User: The target is the exodeoxyribonuclease V alpha subunit from Pseudomonadota, possibly just one domain.

Target sequence: MKTSSNLPHNTDHPQEKLQGSVERVTFHSESSGFCVLRVKVKGQRELITVIGSAASATAGEYIDCLGFWVNDRQHGQQFKTVSIKIVPPTTAKAV

Starting nanobody, numbered sequentially: QVQLQESGGGLVQPGGSLRLSCAASGTSLGLYALGWYRQAPGKERELVASIDINGITDYAESVEGRFTISRDNVKNTLYLQMNSLKPEDTAMYYCRDYVYDSWGQGTQVTVSS

This is the structural model for those sequences.
């Protein structure tokens, strides 16, 4: 079963992809899966706030998300997810 | 940015009740996960209760069965109903929005026997 986001989202925007490593789990509800993550994304100067739903959330994991960017004038960009997929680490790519 | 303001604290006798409110303003992103925290003198701030946008709640063991968290998404207001209050519930109570990592200034609850 796919991990799904319980967050409301605006379907007028095309879905985008975001990949990165979880630097910190700011919030995770084990009962609902709702989570707020700080994610290191290649090409981004600052950590990205990722909002979504996942059965588990652990710092150090690499994630692949579908969703869309949301801008807040005072707090910057956030990524609201439709799905969060934990990408298992592999040594085949010489991380 | 999200601005949070708590109210409803006060002095109450053991066994009494209080209802805390936290008014949220300044965001179009909604309130996806909210929580109440408390901090007693000389102690670390601790989570009391949390609620997500779907109404799923979690409680600290010390308050379960006595406290009820709820929200009004139309008014962007978070509530904490506190029943059967005990002296150990004495603390400054704060609300938090996890999306913006924003905190209110707190409201004092004092339970005095």
């Amino acid at each position: 079963m796919k991990t799904s986001s319980n967050l409301p989202h605006n379907t007028d925007h095309p879905q985008e992809k975001l990949q990165g490593s979880v630097e910190r789990v700011t919030f995770h509800s084990e009962s609902s899966g709702f989570c707020v993550l700080r994610v290191k994304v290649k090409g981004q100067r600052e950590l990205i706030t990722v909002i979504g739903s996942a059965a588990s959330a652990t710092a150090g994991e690499y994630i692949d998300c579908l969703g869309f960017w949301v801008n807040d004038r005072q707090h910057g960009q956030q990524f609201k997810t439709v799905s969060i997929k934990i990408v298992p680490p592999t040594t085949a790519k010489a991380v | 940015q999200v601005q949070l303001q708590e109210s409803g604290g006060g002095l109450v006798q053991p066994g009494g009740s209080l209802r805390l409110s936290c008014a949220a303003s300044g965001t179009s992103l909604g309130l996806y996960a909210l929580g109440w925290y408390r901090q007693a003198p000389g102690k670390e701030r601790e989570l009391v209760a949390s609620i997500d946008i779907n109404g799923i709640t979690d409680y600290a063991e010390s308050v379960e069965g006595r406290f009820t968290i709820s929200r009004d998404n139309v008014k962007n207001t978070l509530y904490l109903q506190m029943n059967s209050l005990k002296p150990e519930d004495t603390a400054m109570y704060y609300c938090r929005d996890y999306v913006y990592d924003s905190w209110g200034q707190g409201t004092q609850v004092t339970v005095s026997s």

Reply: All structures here are computed, and every verdict on binding is a prediction from the modeled interface, not a measurement.

User: What happens with I to P at position 53 and V to I at position 99 of the nanobody?

Reply: I53, in CDR2, has no steady contact, while V99, in CDR3, rests against target I51. Predicted binding is improved, making this mutant the current lead. P53 meets target F34, and I99 reaches both V36 and I51. Fuller coverage of this hydrophobic patch probably helps, though neither change is tested alone.

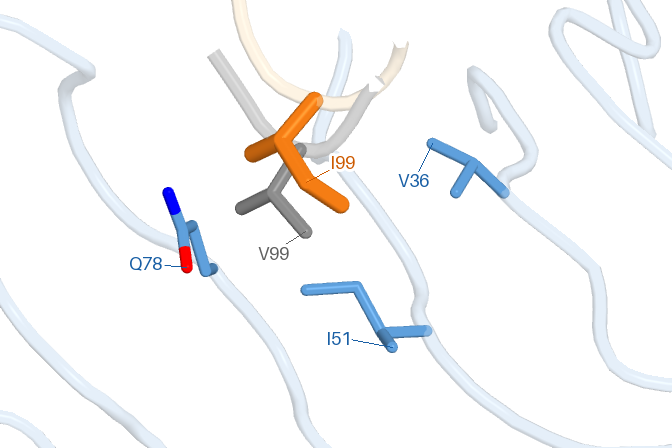
V to I at position 99 near target V36, I51 and Q78, with old side chain gray, new orange and target blue. Throughout, dashed lines are the polar contacts of just the one model drawn; the discussion ignores those that don't recur across predictions.

User: How about A to V at position 33 with D to M at position 58?

Reply: A33, in CDR1, sits against target F27 and F34; D58, in CDR2, hydrogen-bonds to target S29 and S31. The mutant ranks lower and is set aside. Its placement is uncertain. Valine may crowd the rings, but the loss of aspartate could also matter.

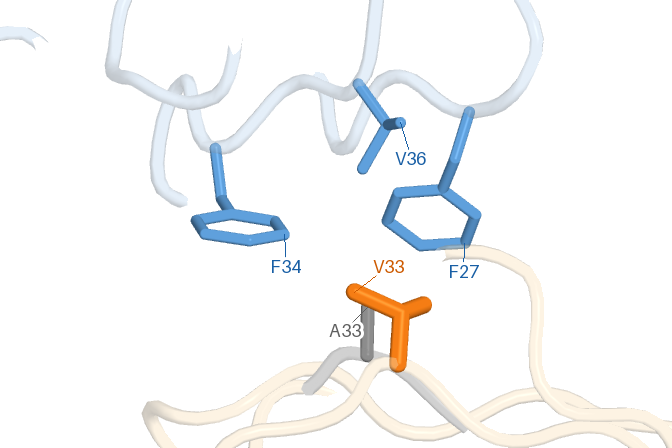
A to V at position 33, beside target F27, F34 and V36.

User: And P to F at position 53 with D to T at position 58?

Reply: P53 touches target F34, and D58 bonds to the two target serines. Predicted binding is sharply reduced. No reliable complex emerges; phenylalanine may be too large for proline's place, though either change could be responsible.

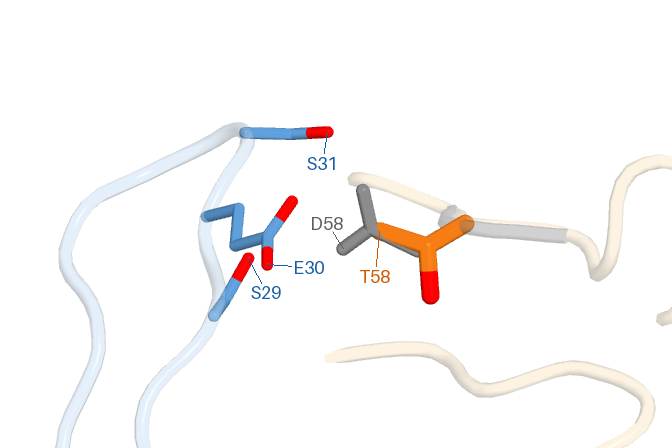
D to T at position 58, overlaid on the earlier pose near target S29, E30 and S31.

User: What about Y to N at position 32 and D to K at position 58?

Reply: In the current lead, Y32 only grazes target Q78, and D58 holds target S29 and S31. This mutant is predicted to bind better and becomes the current lead. Neither new residue makes steady contact. Instead, binder D52 gains a hydrogen bond to target S29 and packing against F27 and S29, while leaving F34. Binder S50 and I56 loosen from target F27 and S32, respectively. The interface seems to resettle, and D58's bonds prove dispensable here.

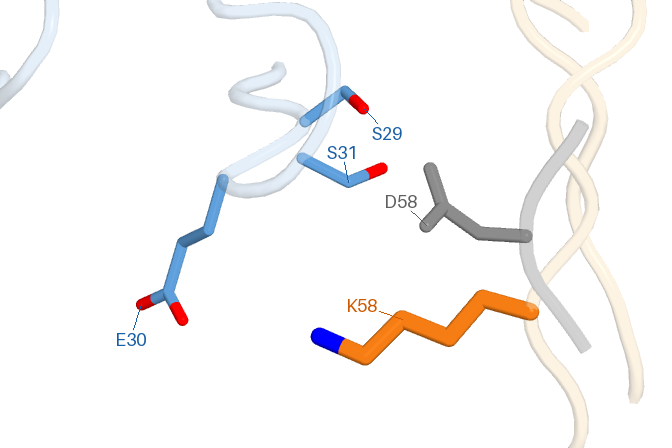
D to K at position 58, near target S29, E30 and S31.

User: Next, Y to E at position 98 and Y to F at position 100?

Reply: Y98 lies against target T26 and F27, with a backbone hydrogen bond to R38; Y100 touches target H75. The pair ranks far lower, with no dependable pose. Replacing a ring beside F27 with a charge seems costlier than losing a hydroxyl, but the effects aren't separated.

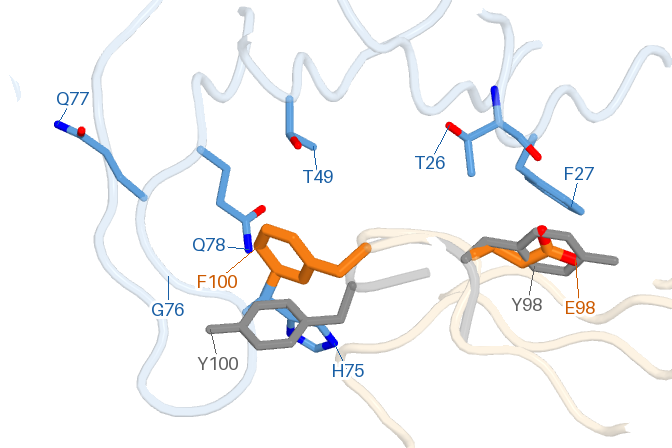
Y to E at position 98 and Y to F at position 100, near target T26, F27 and H75.

User: What does S to L at position 50 do?

Reply: S50 brushes target F27. Predicted binding is reduced, so serine stays. Leucine does pack against F27, and that added contact leaves the decline unexplained.

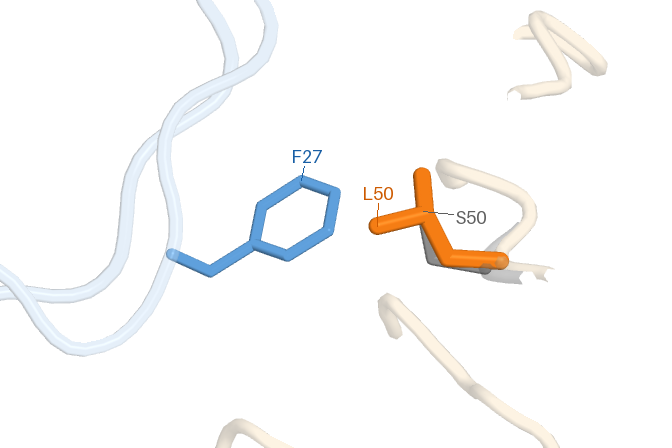
S to L at position 50, beside target F27.

User: And I to V at position 56?

Reply: I56 lightly touches target S29, S31 and S32. Predicted binding is essentially unchanged, and the current lead stands. Valine keeps those light contacts, although binder D52 stops packing against target S29. Isoleucine's extra carbon apparently adds little.

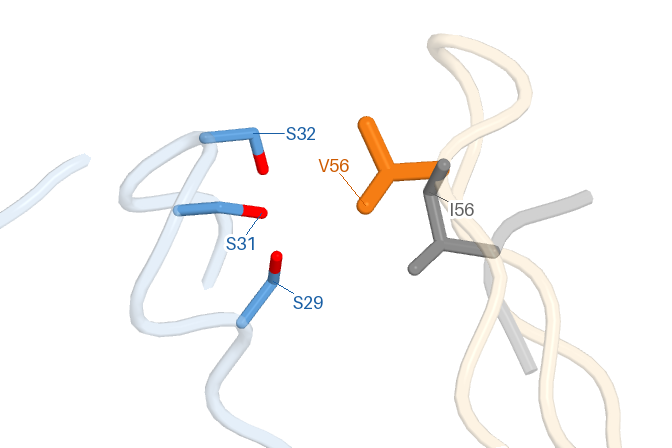
I to V at position 56, near target S29, S31 and S32.

User: Suppose we take I to R at position 56 with Y to N at position 98?

Reply: I56 skims the target's serine-rich loop, while Y98 covers target T26 and F27. The mutant is predicted to bind much worse and has no trustworthy pose. Asparagine probably cannot replace the ring's broad surface, though arginine may contribute too.

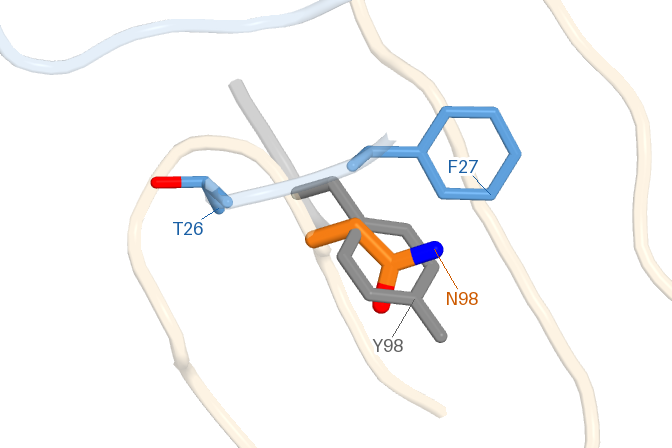
Y to N at position 98, beside target T26 and F27.

User: What about I to S at position 56 with Y to L at position 98?

Reply: The same light loop contacts and ring packing are involved. This one ranks far lower, without a settled placement. Leucine preserves hydrophobicity, so a flat ring may matter at 98, although the serine clouds that inference.

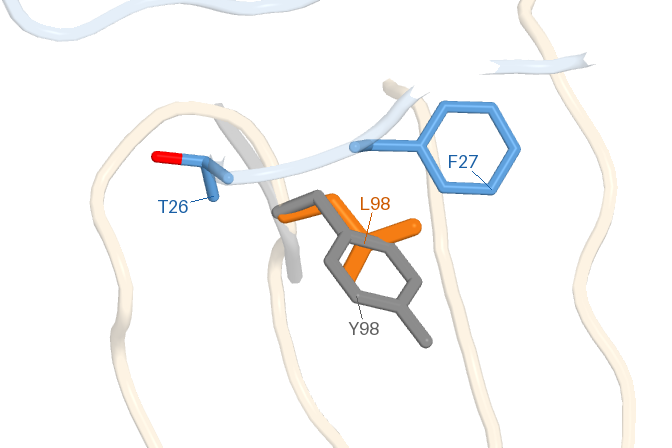
Y to L at position 98, beside target T26 and F27.

User: How do R to V at position 96 and I to M at position 99 fare?

Reply: R96 grazes target T26. I99 packs against target V36 and I51, and its backbone bonds to R38. Predicted binding is reduced. V96 makes no steady contact; M99 touches target F34 and I51, with its backbone bond moving to Q78. Binder Y98 loses its R38 bond too, suggesting that CDR3 slips out of position.

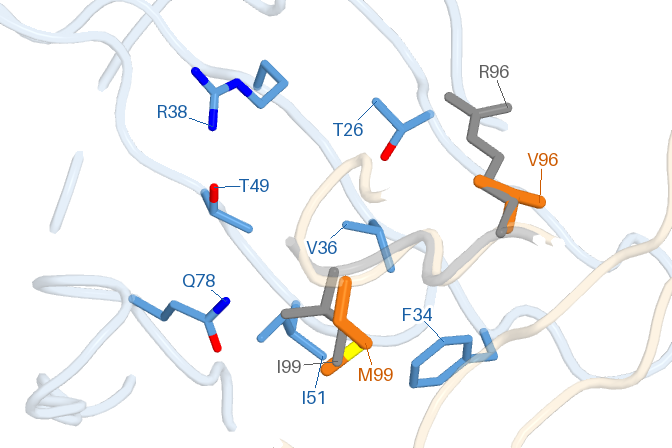
R to V at position 96 and I to M at position 99, near target T26, F34, R38, I51 and Q78.

User: And A to L at position 33 with Y to T at position 100?

Reply: A33 nestles against target F27 and F34, and Y100 meets target H75. Predicted binding is greatly reduced, and the pose is uncertain. Crowding at 33, the missing ring at 100, or both could explain it.

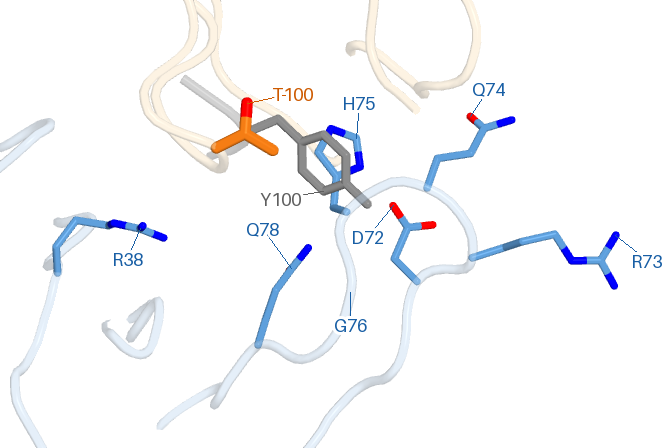
Y to T at position 100, near target R38, D72, H75 and Q78.

User: What if we make Y to L at position 98 and also at position 100?

Reply: These tyrosines contact target T26 and F27, and target H75, respectively. The mutant ranks much lower, with no convincing complex. Hydrophobic bulk alone seems unable to stand in for both rings.

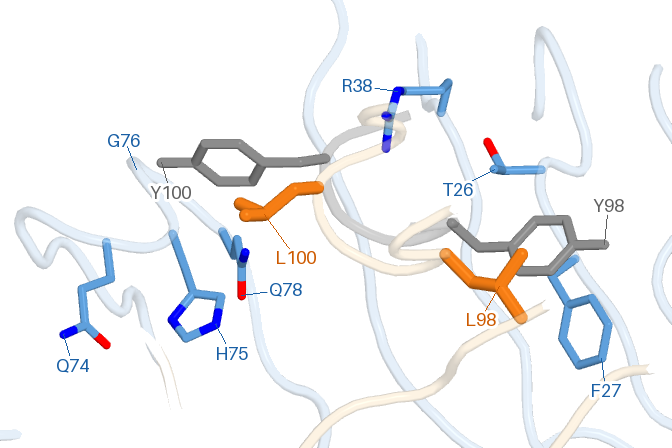
Y to L at positions 98 and 100, near target T26, F27, H75 and Q78.

User: How about Y to R at position 98 with I to L at position 99?

Reply: Y98 rests on target T26 and F27, I99 on V36 and I51, and both backbones bond to R38. It is predicted to bind far worse, and its placement is unresolved. Arginine may be repelled by target R38, and leucine's different branching may fit poorly.

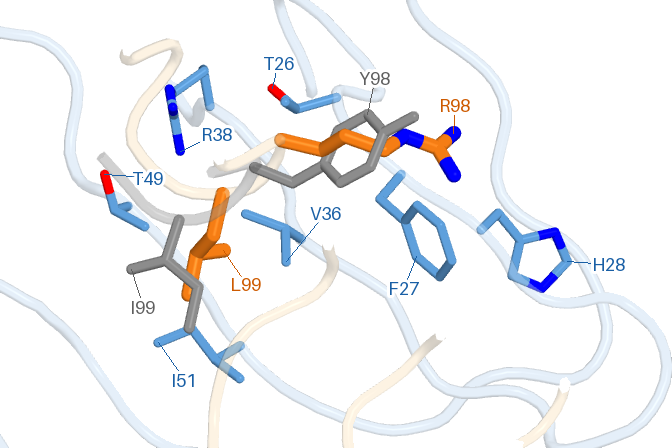
Y to R at position 98 and I to L at position 99, overlaid on the earlier pose near target F27, V36, R38 and I51.

User: And P to L at position 53 with D to S at position 101?

Reply: P53 contacts target F34, while D101 forms a salt bridge with target R24. The mutant falls far down the ranking, lacking a reliable pose. Losing proline's compact rigidity or the charge pair could each be costly.

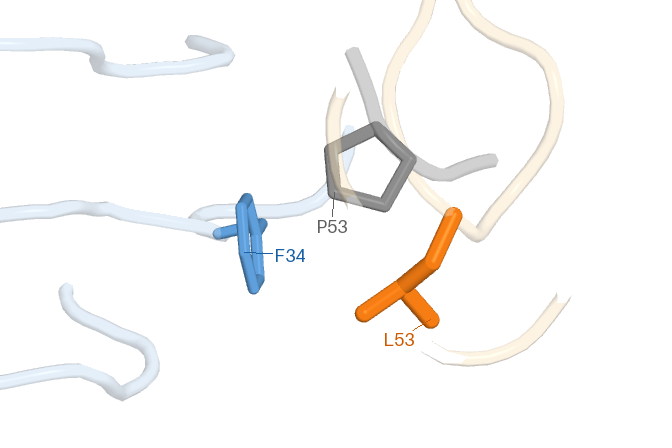
P to L at position 53, beside target F34.

User: What does L to D at position 31 do?

Reply: L31, in CDR1, has no steady target contact. Predicted binding is improved, and this mutant becomes the current lead. D31 merely grazes target F34, so direct contacts hardly explain the gain; a polar residue may suit this spot better.

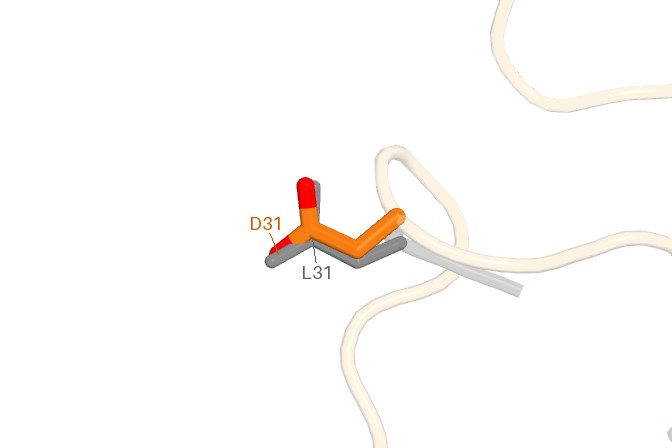
L to D at position 31, with no target residue close enough to draw.

User: What about Y to T at position 98?

Reply: Y98 still packs against target T26 and F27 and bonds to R38 through its backbone. The mutant ranks far lower, with no dependable placement. This change comes alone, directly supporting tyrosine's importance: threonine is probably too small to cover that surface.

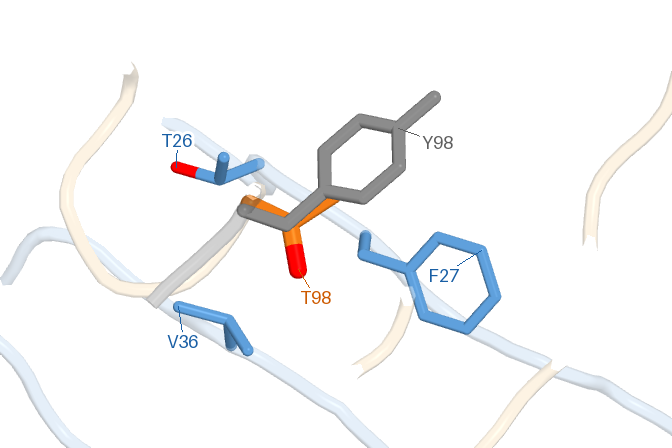
Y to T at position 98, near target T26, F27 and V36.

User: And R to N at position 96 with I to Q at position 99?

Reply: R96 brushes target T26; I99 contacts target V36, I51 and R38. Predicted binding is strongly reduced. N96 has no steady contact. Q99 still reaches V36 and I51, but its backbone bond switches from target R38 to Q78. A polar amide likely suits that hydrophobic patch poorly, though losing R96 may also count.

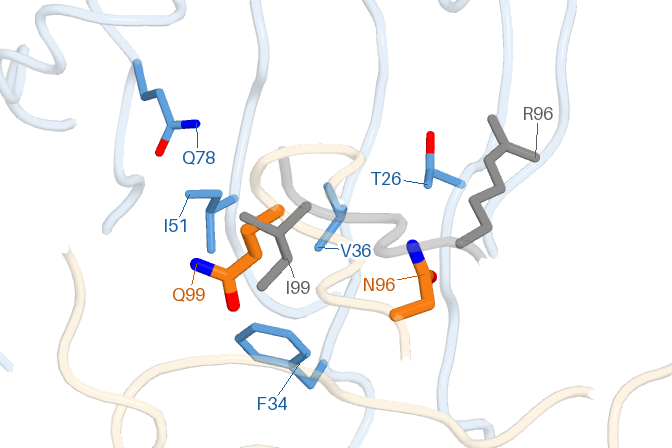
R to N at position 96 and I to Q at position 99, near target T26, V36, I51 and Q78.

User: How about G to R at position 30 with N to D at position 32?

Reply: Neither CDR1 residue touches the target steadily. The mutant is predicted to bind better and takes over as the current lead. The new residues make no steady contact either, but binder D31, between them, gains a salt bridge with target K80. Together they may reposition the loop.

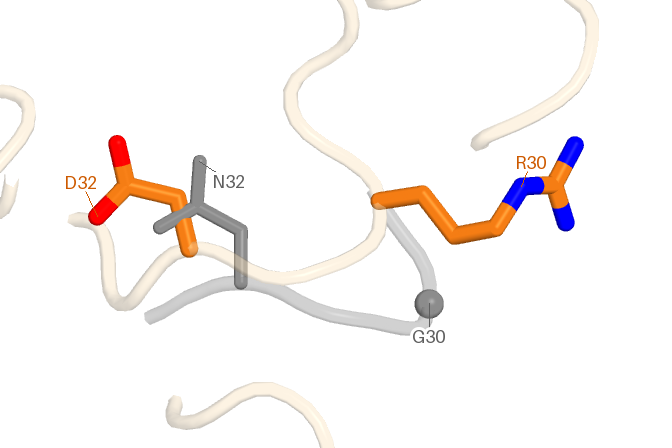
G to R at position 30 and N to D at position 32, with no target residue close enough to draw.

User: And Y to T at position 100 on its own?

Reply: In the current lead, Y100 lies against target Q78. This mutant ranks much lower. T100 touches target H75 instead, and binder D31 loses its bridge to K80. The large ring may help hold the whole nanobody in position.

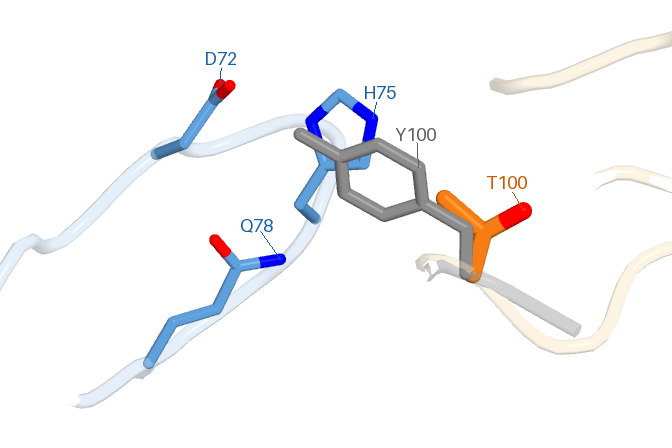
Y to T at position 100, near target D72, H75 and Q78.

User: Which design is best overall, and what does this target want?

Reply: The current lead ranks far above the start and has a confidently modeled interface. It carries R30, D31, D32, P53, K58 and I99.

Final sequence: QVQLQESGGGLVQPGGSLRLSCAASGTSLRDDALGWYRQAPGKERELVASIDPNGITKYAESVEGRFTISRDNVKNTLYLQMNSLKPEDTAMYYCRDYIYDSWGQGTQVTVSS

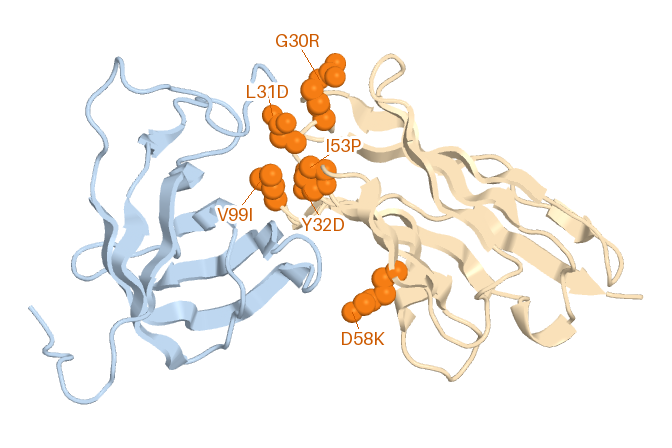
The final complex, with target pale blue, binder pale orange and side chains that differ from the start as orange spheres.

The predictions favor close packing on the target's hydrophobic strands. In CDR3, that means tyrosine at 98 against target T26 and F27, isoleucine at 99 against V36 and I51, backbone bonds from both to R38, and tyrosine at 100 against Q78. Compact binder A33 and P53 suit the surface around target F34, though their replacements come only in pairs.

Around this core, the predictions favor binder D52 hydrogen-bonding to target S29 and S32, and binder D31 pairing with target K80. Position 56 accepts isoleucine or valine, and 58 need not be acidic. They disfavor removing either CDR3 tyrosine ring and placing leucine at 50, and, less certainly, added bulk at 33 or 53 and replacement of R96, I99 or D101.